Designing a nanobody against a plasmid stabilization protein

Our target is a small plasmid stabilization protein from Mesorhizobium. The binding site spans several strands and the helices beside them, and it mixes aromatic and aliphatic side chains with charges of both signs.

Here is the target: MSYRVFFSRSAEEDFLSIIDFIAADNPARAFSFVDDLQRRVVELLAAFPKSGRSYGSFRYTVFGNYVVAYDIDETSKAVYVLLVSEGHRLWREVLDGRT

And here is the starting binder, a nanobody of 118 residues: QVKLEESGGGLVQAGGSLRLSCAASGSISSLSVMGWFRQAPGKEREFVADIYLRDGFTYYADSVKGRFTIYRDNYKNTVYLQMNSLKPEDTAVYYCNAGDGDRRKHYWGQGTQVTVSS

A model of the two together, with the target as the first chain:
């Protein structure tokens, strides 16, 4: 394992918002979708955190319709996930306001 | 601002078991993951196991899969590492680690020694 992946409270709230959006039809599917998304994010970013595209000092990558924005601390080999958003949204403005 | 206190280390014969504990205190509401690393003499610190605090997802190093279990106390900010079928190669100082995504920091405990005699 090259990097440890951590989530901000705001990023965890983003997951809850995704759960709420999907759960209107199927609550079990909403939880399983988000749990799978989180697992895929951790697996990719722990191994290949530099594969994301740049946005200022941050990076982002895409999982289906979702953008995941994060920061890398090379000194401590840590990745900090700061935002999970649908790609249609003004996620860059949201990210800038969180940082 | 976050303090991690490990306990449960000690001397045990090969094949035995130990349970490590890590208690977190301070500004801990924004911690997203807790876990364990270890460092044997003359080697680099290596990952052992993680548990994600939102959903309980766990991740293990290949060298400990099937022998070690990480889990969390529902009522305490404490994470445990149950270590079964211990081998001399598991001898190391075990360090608790916790990550705070809001502050972009992670924290280390002082370590607890585990010694497995052959």
């Amino acid at each position: 394992m090259s990097y440890r992946v951590f989530f901000s409270r705001s990023a965890e709230e983003d997951f809850l918002s995704i759960i709420d959006f999907i759960a209107a039809d199927n609550p079990a599917r909403a939880f399983s979708f988000v749990d799978d998304l989180q697992r895929r994010v951790v697996e990719l970013l722990a191994a290949f955190p530099k594969s994301g595209r740049s946005y200022g000092s941050f990076r982002y990558t895409v999982f289906g319709n979702y953008v995941v924005a994060y920061d890398i601390d090379e000194t401590s080999k840590a990745v900090y996930v700061l935002l999970v958003s649908e790609g249609h949204r003004l996620w860059r403005e949201v990210l800038d306001g969180r940082t | 601002q976050v303090k991690l206190e490990e306990s449960g280390g000690g001397l045990v014969q090969a094949g035995g078991s130990l349970r490590l504990s890590c208690a977190a205190s301070g500004s801990i509401s924004s911690l997203s993951v807790m876990g364990w690393f270890r460092q044997a003499p003359g080697k680099e610190r290596e990952f052992v196991a993680d548990i994600y605090l939102r959903d309980g997802f766990t991740y293990y190093a290949d060298s400990v899969k099937g022998r070690f279990t990480i889990y969390r106390d529902n009522y305490k900010n404490t994470v445990y590492l149950q270590m079964n079928s211990l081998k001399p190669e598991d001898t190391a100082v075990y360090y608790c680690n916790a990550g705070d995504g809001d502050r972009r920091k992670h924290y280390w405990g002082q370590g607890t020694q585990v010694t497995v005699s052959s």

Numbering runs sequentially along each chain and follows no antibody scheme. Every structure and binding outcome here is computed, not measured.

In the starting model, the binder's CDR1 lies along the strand carrying the target's Phe6 and Phe7. CDR2 reaches the target's helices around Glu12 and Asp35, while CDR3 meets its Ser8, Asp71 and Tyr80. Each trial changes the working design, meaning the best so far, and is compared with it.

Trial 1. We begin with Y52F in CDR2. Tyr52 hydrogen-bonds to the backbone of the target's Val5 and rests against its Phe7 and Val42. The binder bearing Y52F underperforms the working design in the prediction, so tyrosine stays. The variant cannot be placed reliably on the target. Since phenylalanine lacks only the hydroxyl, that backbone bond probably matters.

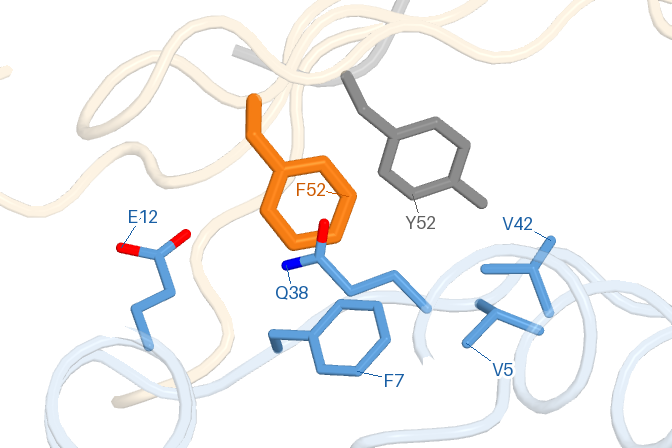
Y52F is shown with the old side chain in gray, the new one in orange, and the target's Val5, Phe7, Gln38 and Val42 in blue. Here and below, any dashes link polar atoms that lie close in one sampled model; the discussion ignores those that don't recur across predictions.

Trial 2. Next is V33Y in CDR1, where valine touches the target's Phe6. Introducing V33Y is expected to lower binding, and we keep valine. No trustworthy arrangement of the complex emerges, so we can only suspect that a rigid aromatic ring is too bulky here.

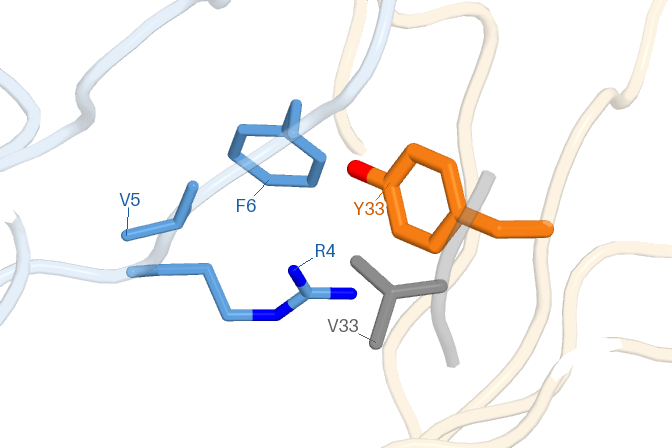
V33Y appears beside the target's Arg4, Val5 and Phe6.

Trial 3. One residue earlier comes S32I. Ser32 leans on the target's Phe7 and hydrogen-bonds to its backbone. The S32I variant's predicted grip is looser than before, so serine remains. The variant's position on the target is uncertain, but isoleucine adds bulk and removes a hydroxyl, and either could be unwelcome beside a strand's backbone.

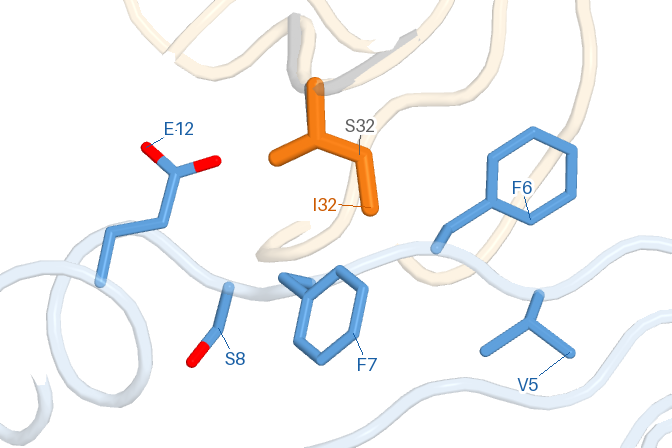
S32I is laid onto the earlier design's pose, near the target's Phe6, Phe7 and Ser8.

Trial 4. In CDR3 we have G99R, at a glycine that only grazes the target's Phe6. Here's what G99R does in the model: it lowers affinity, so we leave it behind. Again there is no dependable binding geometry. Arginine may not fit, or the loop may need glycine's flexibility.

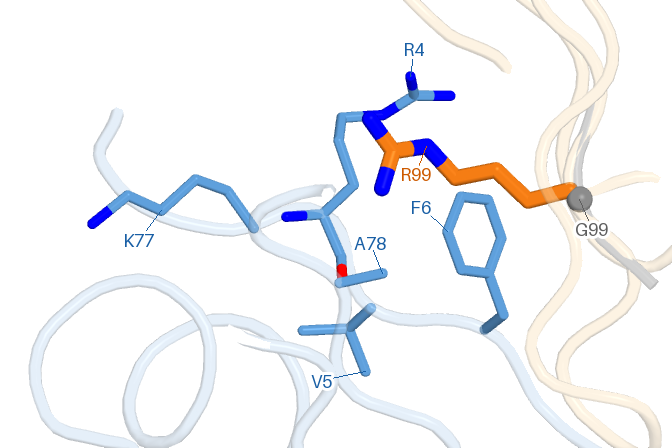
G99R is overlaid on the earlier design's pose, with the target's Arg4, Phe6, Lys77 and Ala78.

Trial 5. Also in CDR3 is H106E. His106 contacts the target's Phe6 and Ser76, hydrogen-bonding to the latter. Relative to the working design, H106E is predicted to bind far better, and we carry it forward. Glu106 keeps the Phe6 contact and gives up Ser76, which hardly explains the gain. One plausible reason is attraction to the target's nearby, positively charged Arg4.

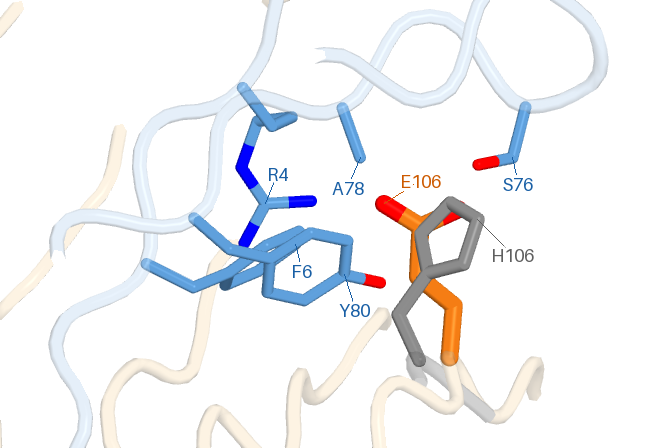
H106E is drawn with the target's Arg4, Phe6, Ser76 and Tyr80.

Trial 6. Now take D50V in CDR2. Asp50 forms a salt bridge with the target's Arg4. D50V is computed to be strongly unfavorable for binding, so aspartate stays. The model finds no convincing placement for the variant. Valine cannot pair with a charge, and losing that bridge is the likely cost.

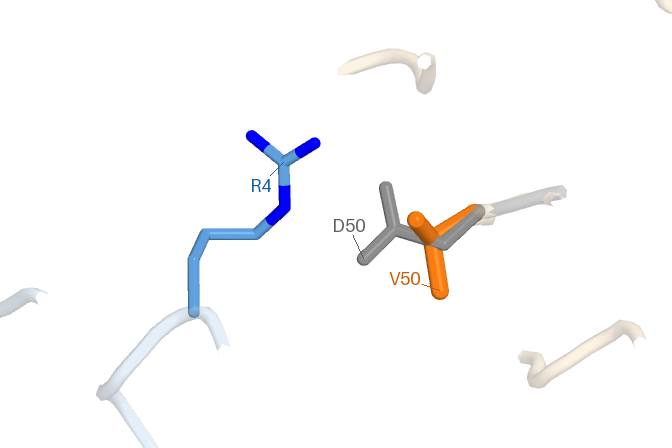
D50V is superimposed on the earlier design's pose, beside the target's Arg4.

Trial 7. V33L returns us to the CDR1 valine that touches the target's Phe6. The binder bearing V33L outperforms the working design in the prediction and takes its place. Leu33 still meets Phe6, and the binder's Arg54 regains a salt bridge to the target's Asp35. Leucine may fill the space more fully than valine while adapting more easily than tyrosine.

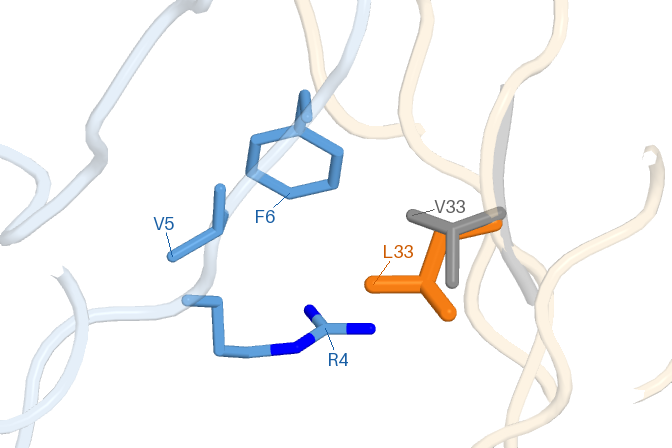
V33L is shown with the target's Arg4, Val5 and Phe6.

Trial 8. S32I comes up again, now alongside Leu33 and Glu106. Here Ser32 touches the target's Phe6 and Phe7 and bonds to the Phe7 backbone. Introducing S32I is predicted to lower binding sharply, and we retain serine. Ile32 touches both phenylalanines but makes no hydrogen bond. Elsewhere, the binder's Ser30 leaves the target's Arg9, while Arg54 gains a bridge to the target's Glu12. Both attempts suggest that this spot suits a small, polar residue.

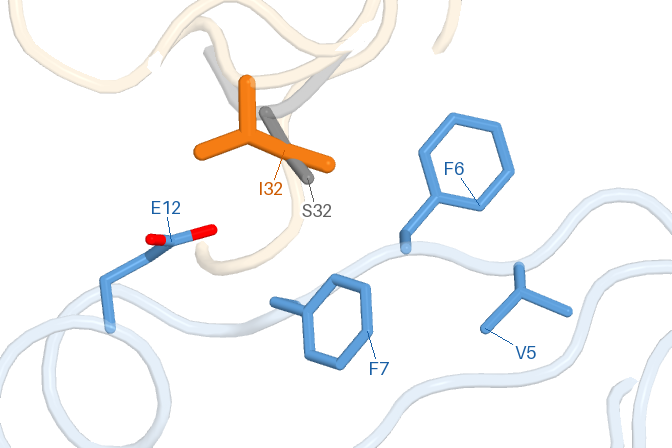
S32I appears with the target's Val5, Phe6, Phe7 and Glu12.

Trial 9. We turn to D55T in CDR2, where Asp55 sits near the target's similarly charged Asp35. The D55T variant's modelled grip is tighter than before, so we adopt it. Thr55 rests on the target's Phe15 and hydrogen-bonds to its Gln38. The binder's Phe57 and Tyr59 add helix contacts, although Ser30 and Ser32 lose their hold on the target's Arg9 and Phe7, respectively. Relieved repulsion and closer packing probably outweigh those losses.

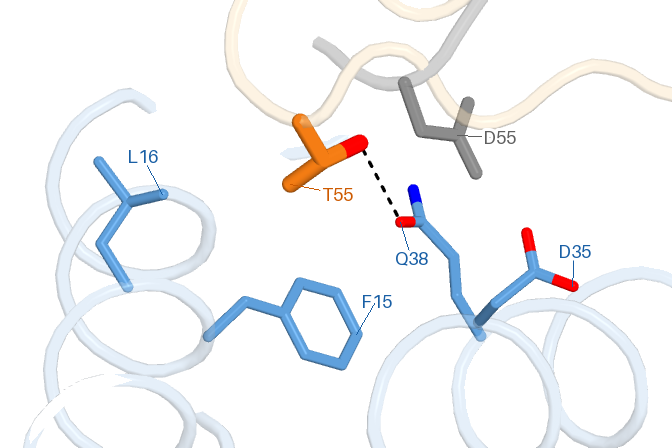
D55T is drawn among the target's Phe15, Leu16, Asp35 and Gln38.

Trial 10. T55V+R104K changes CDR2 and CDR3 together. Thr55 engages the target's Phe15 and Gln38, while Arg104 forms a salt bridge with the target's Asp71 and lies against its Tyr80. Here's what the pair does: it greatly lowers predicted affinity, and neither substitution is kept. Lys104 preserves those contacts, but Val55 merely brushes the target's Leu16, and the binder's Tyr52 leaves the target's Val42. That points toward position 55, though we cannot separate the effects.

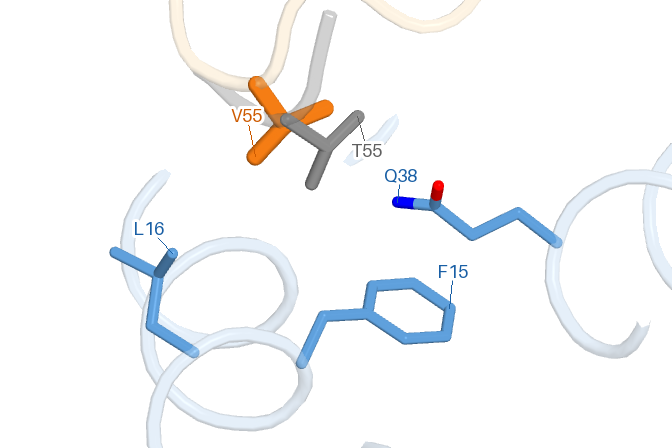
T55V is shown near the target's Phe15, Leu16 and Gln38.

Trial 11. Consider F57R in CDR2. Phe57 lies across the target's Asp35, Gln38, Arg39 and Val42. Relative to the working design, F57R is predicted to bind worse, so we set it aside. Arg57 forms a salt bridge with Asp35 but also brings its positive charge against Arg39. Despite some gains elsewhere, the binder's Thr55 and Tyr59 lose the target's Phe15 and Glu43, respectively. In this setting, the bridge apparently fails to repay the repulsion and lost packing.

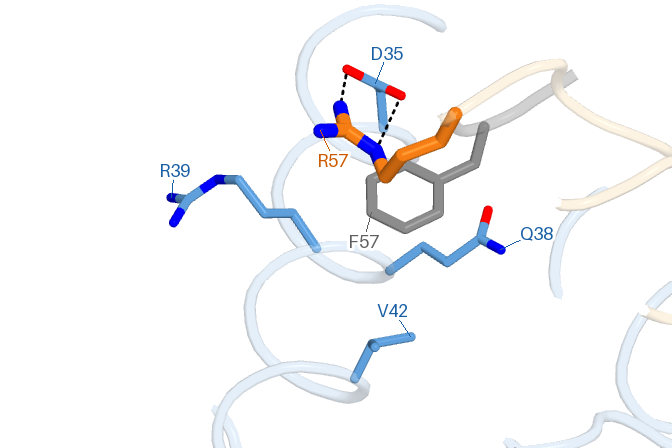
F57R appears with the target's Asp35, Gln38, Arg39 and Val42.

Trial 12. T55I replaces the threonine that touches the target's Phe15 and bonds to its Gln38. T55I is unfavorable for binding in the model, so threonine stays. Ile55 touches both residues but cannot form the hydrogen bond, which suggests that packing alone is not enough.

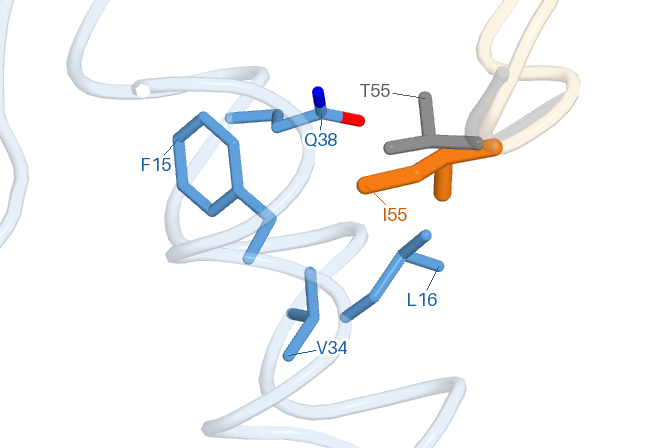
T55I is drawn with the target's Phe15, Leu16, Val34 and Gln38.

Trial 13. With Y52Q we revisit the tyrosine that bonds to the target's Val5 backbone and contacts its Phe7 and Val42. The binder bearing Y52Q is computed to underperform the working design and is dropped. Gln52 keeps Phe7 but bonds to the target's Gln38 instead, while the binder's Thr55 loses its own bond there. Taken with Y52F, this suggests that both the ring's reach and its hydroxyl matter.

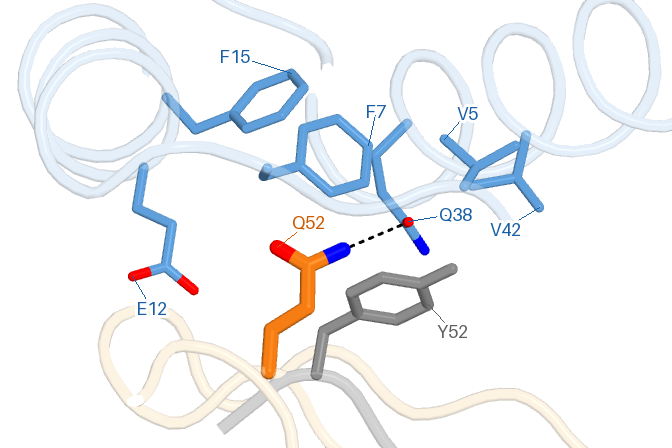
Y52Q is shown among the target's Val5, Phe7, Gln38 and Val42.

Trial 14. Now comes T55S, again at the threonine that meets the target's Phe15 and Gln38. Introducing T55S is expected to lower binding, so the working design stands. Ser55 keeps the Gln38 hydrogen bond but loses Phe15, and the binder's Phe57 slips off the target's Asp35. Compare isoleucine: threonine seems to earn its place by offering both a hydroxyl and a methyl group.

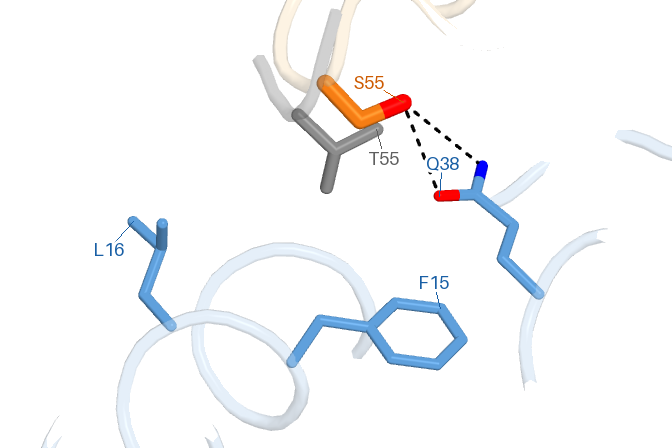
T55S appears beside the target's Phe15, Leu16 and Gln38.

Trial 15. Y52I+F57P changes a pair of CDR2 aromatics. Tyr52 engages the target's Val5, Phe7 and Val42, and Phe57 covers its helix from Asp35 to Val42. This variant's predicted grip is far looser than before, and we keep neither substitution. Ile52 retains only Phe7, and Pro57 only the target's Gln38. Lost packing, the missing backbone bond and proline's constraint on the loop could all contribute.

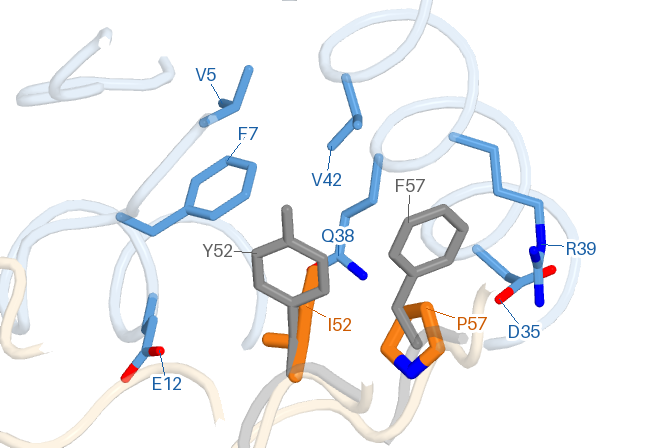
Y52I+F57P is drawn with the target's Val5, Phe7, Asp35, Gln38, Arg39 and Val42.

Trial 16. Staying in CDR2, we have R54L+F57R. Arg54 touches the target's Glu12 and sits near its positive Arg9, while Phe57 still covers the same helix. Here's what the pair does: it raises predicted affinity, and both substitutions go forward. Leu54 nestles against the target's Glu12, Phe15 and Leu16, and Arg57 again bridges to the target's Asp35 beside Arg39. The binder's Ser30 and Ser32 recover their contacts, while Thr55 releases Phe15. Because F57R alone did worse, leucine likely makes the difference, perhaps by covering a hydrophobic patch and removing repulsion. Whether Arg57 helps alongside it is unknown.

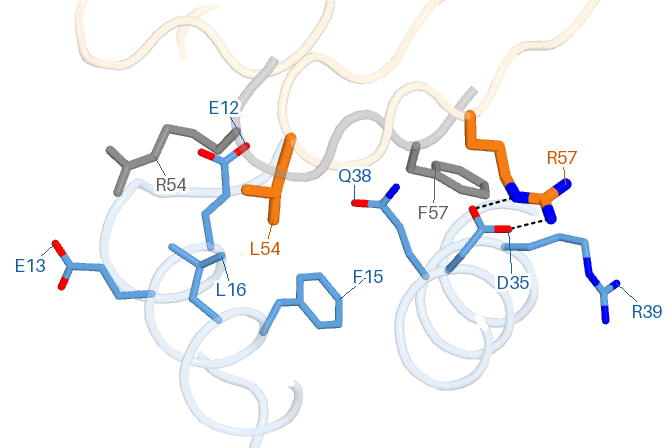
R54L+F57R is shown with the target's Glu12, Phe15, Leu16, Asp35 and Arg39.

Trial 17. In CDR3, D100Y replaces an aspartate that just skims the target's Tyr80. Relative to the working design, D100Y is expected to bind worse, so aspartate remains. Tyr100 makes only glancing contact with the target's Phe6 and Tyr80. The binder's Asp102 loses its packing and backbone bond with the target's Arg9, while Ser30 trades packing there for a hydrogen bond. The cost may be indirect, through a shift in the loop.

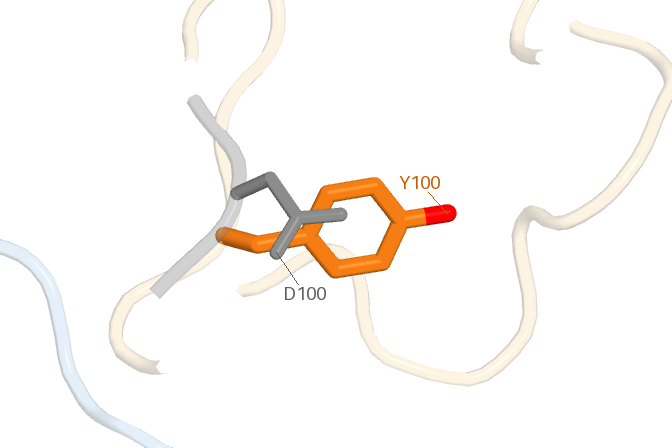
D100Y is shown with no target residue close enough to be drawn.

Trial 18. In CDR1, S29A changes a serine in faint contact with the target's Arg9. S29A is predicted to be roughly neutral for binding, and the working design stays as it is. Ala29 is similarly peripheral, so the hydroxyl probably contributes little.

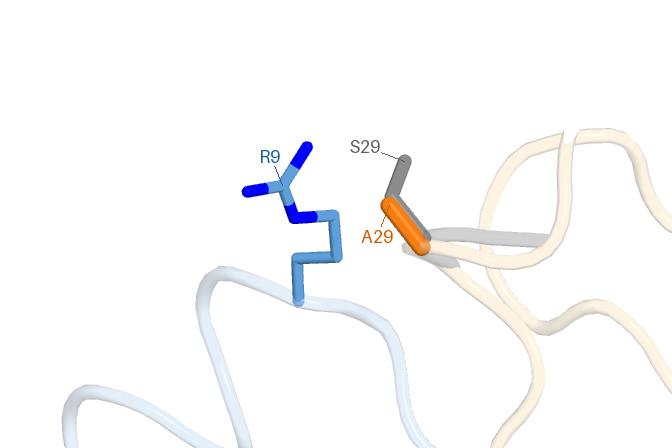
S29A appears near the target's Arg9.

The best design overall carries V33L+R54L+D55T+F57R+H106E. It is predicted to bind far better than the start, and its interface is modelled with confidence.

Here is its sequence: QVKLEESGGGLVQAGGSLRLSCAASGSISSLSLMGWFRQAPGKEREFVADIYLLTGRTYYADSVKGRFTIYRDNYKNTVYLQMNSLKPEDTAVYYCNAGDGDRRKEYWGQGTQVTVSS

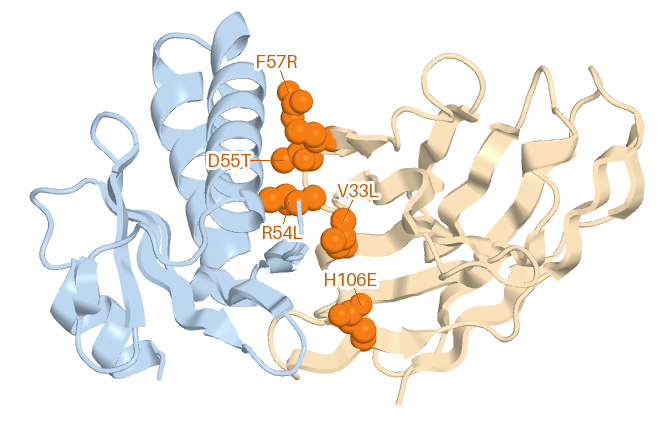
The whole final complex is shown with the target in pale blue, the binder in pale orange, and the side chains that differ from the start as orange spheres.

So what does this target want from a binder? Around its Arg4, the predictions favor acidic partners: the binder's Asp50 and Glu106 both form salt bridges with it in the final model, with Phe37 and Asn97 in support. Along the same strand, they favor a small, hydrogen-bonding serine at binder position 32, leucine at 33 against the target's Phe6, and tyrosine at 52 to reach the target's backbone.

Over the helices, they favor leucine at 54 on the target's Phe15 and Leu16, and threonine at 55 for packing plus a bond to the target's Gln38. Arginine at 57 is supported only in the company of Leu54. In CDR3, Asp102 holds the target's Ser8 and Arg9, and Arg104 its Asp71 and Tyr80, though neither position is varied alone.

The predictions argue against removing the charge at binder position 50, giving up the hydroxyl at 32, 52 or 55, placing an aromatic ring at 33 or 100, or replacing Gly99 with something as large as arginine.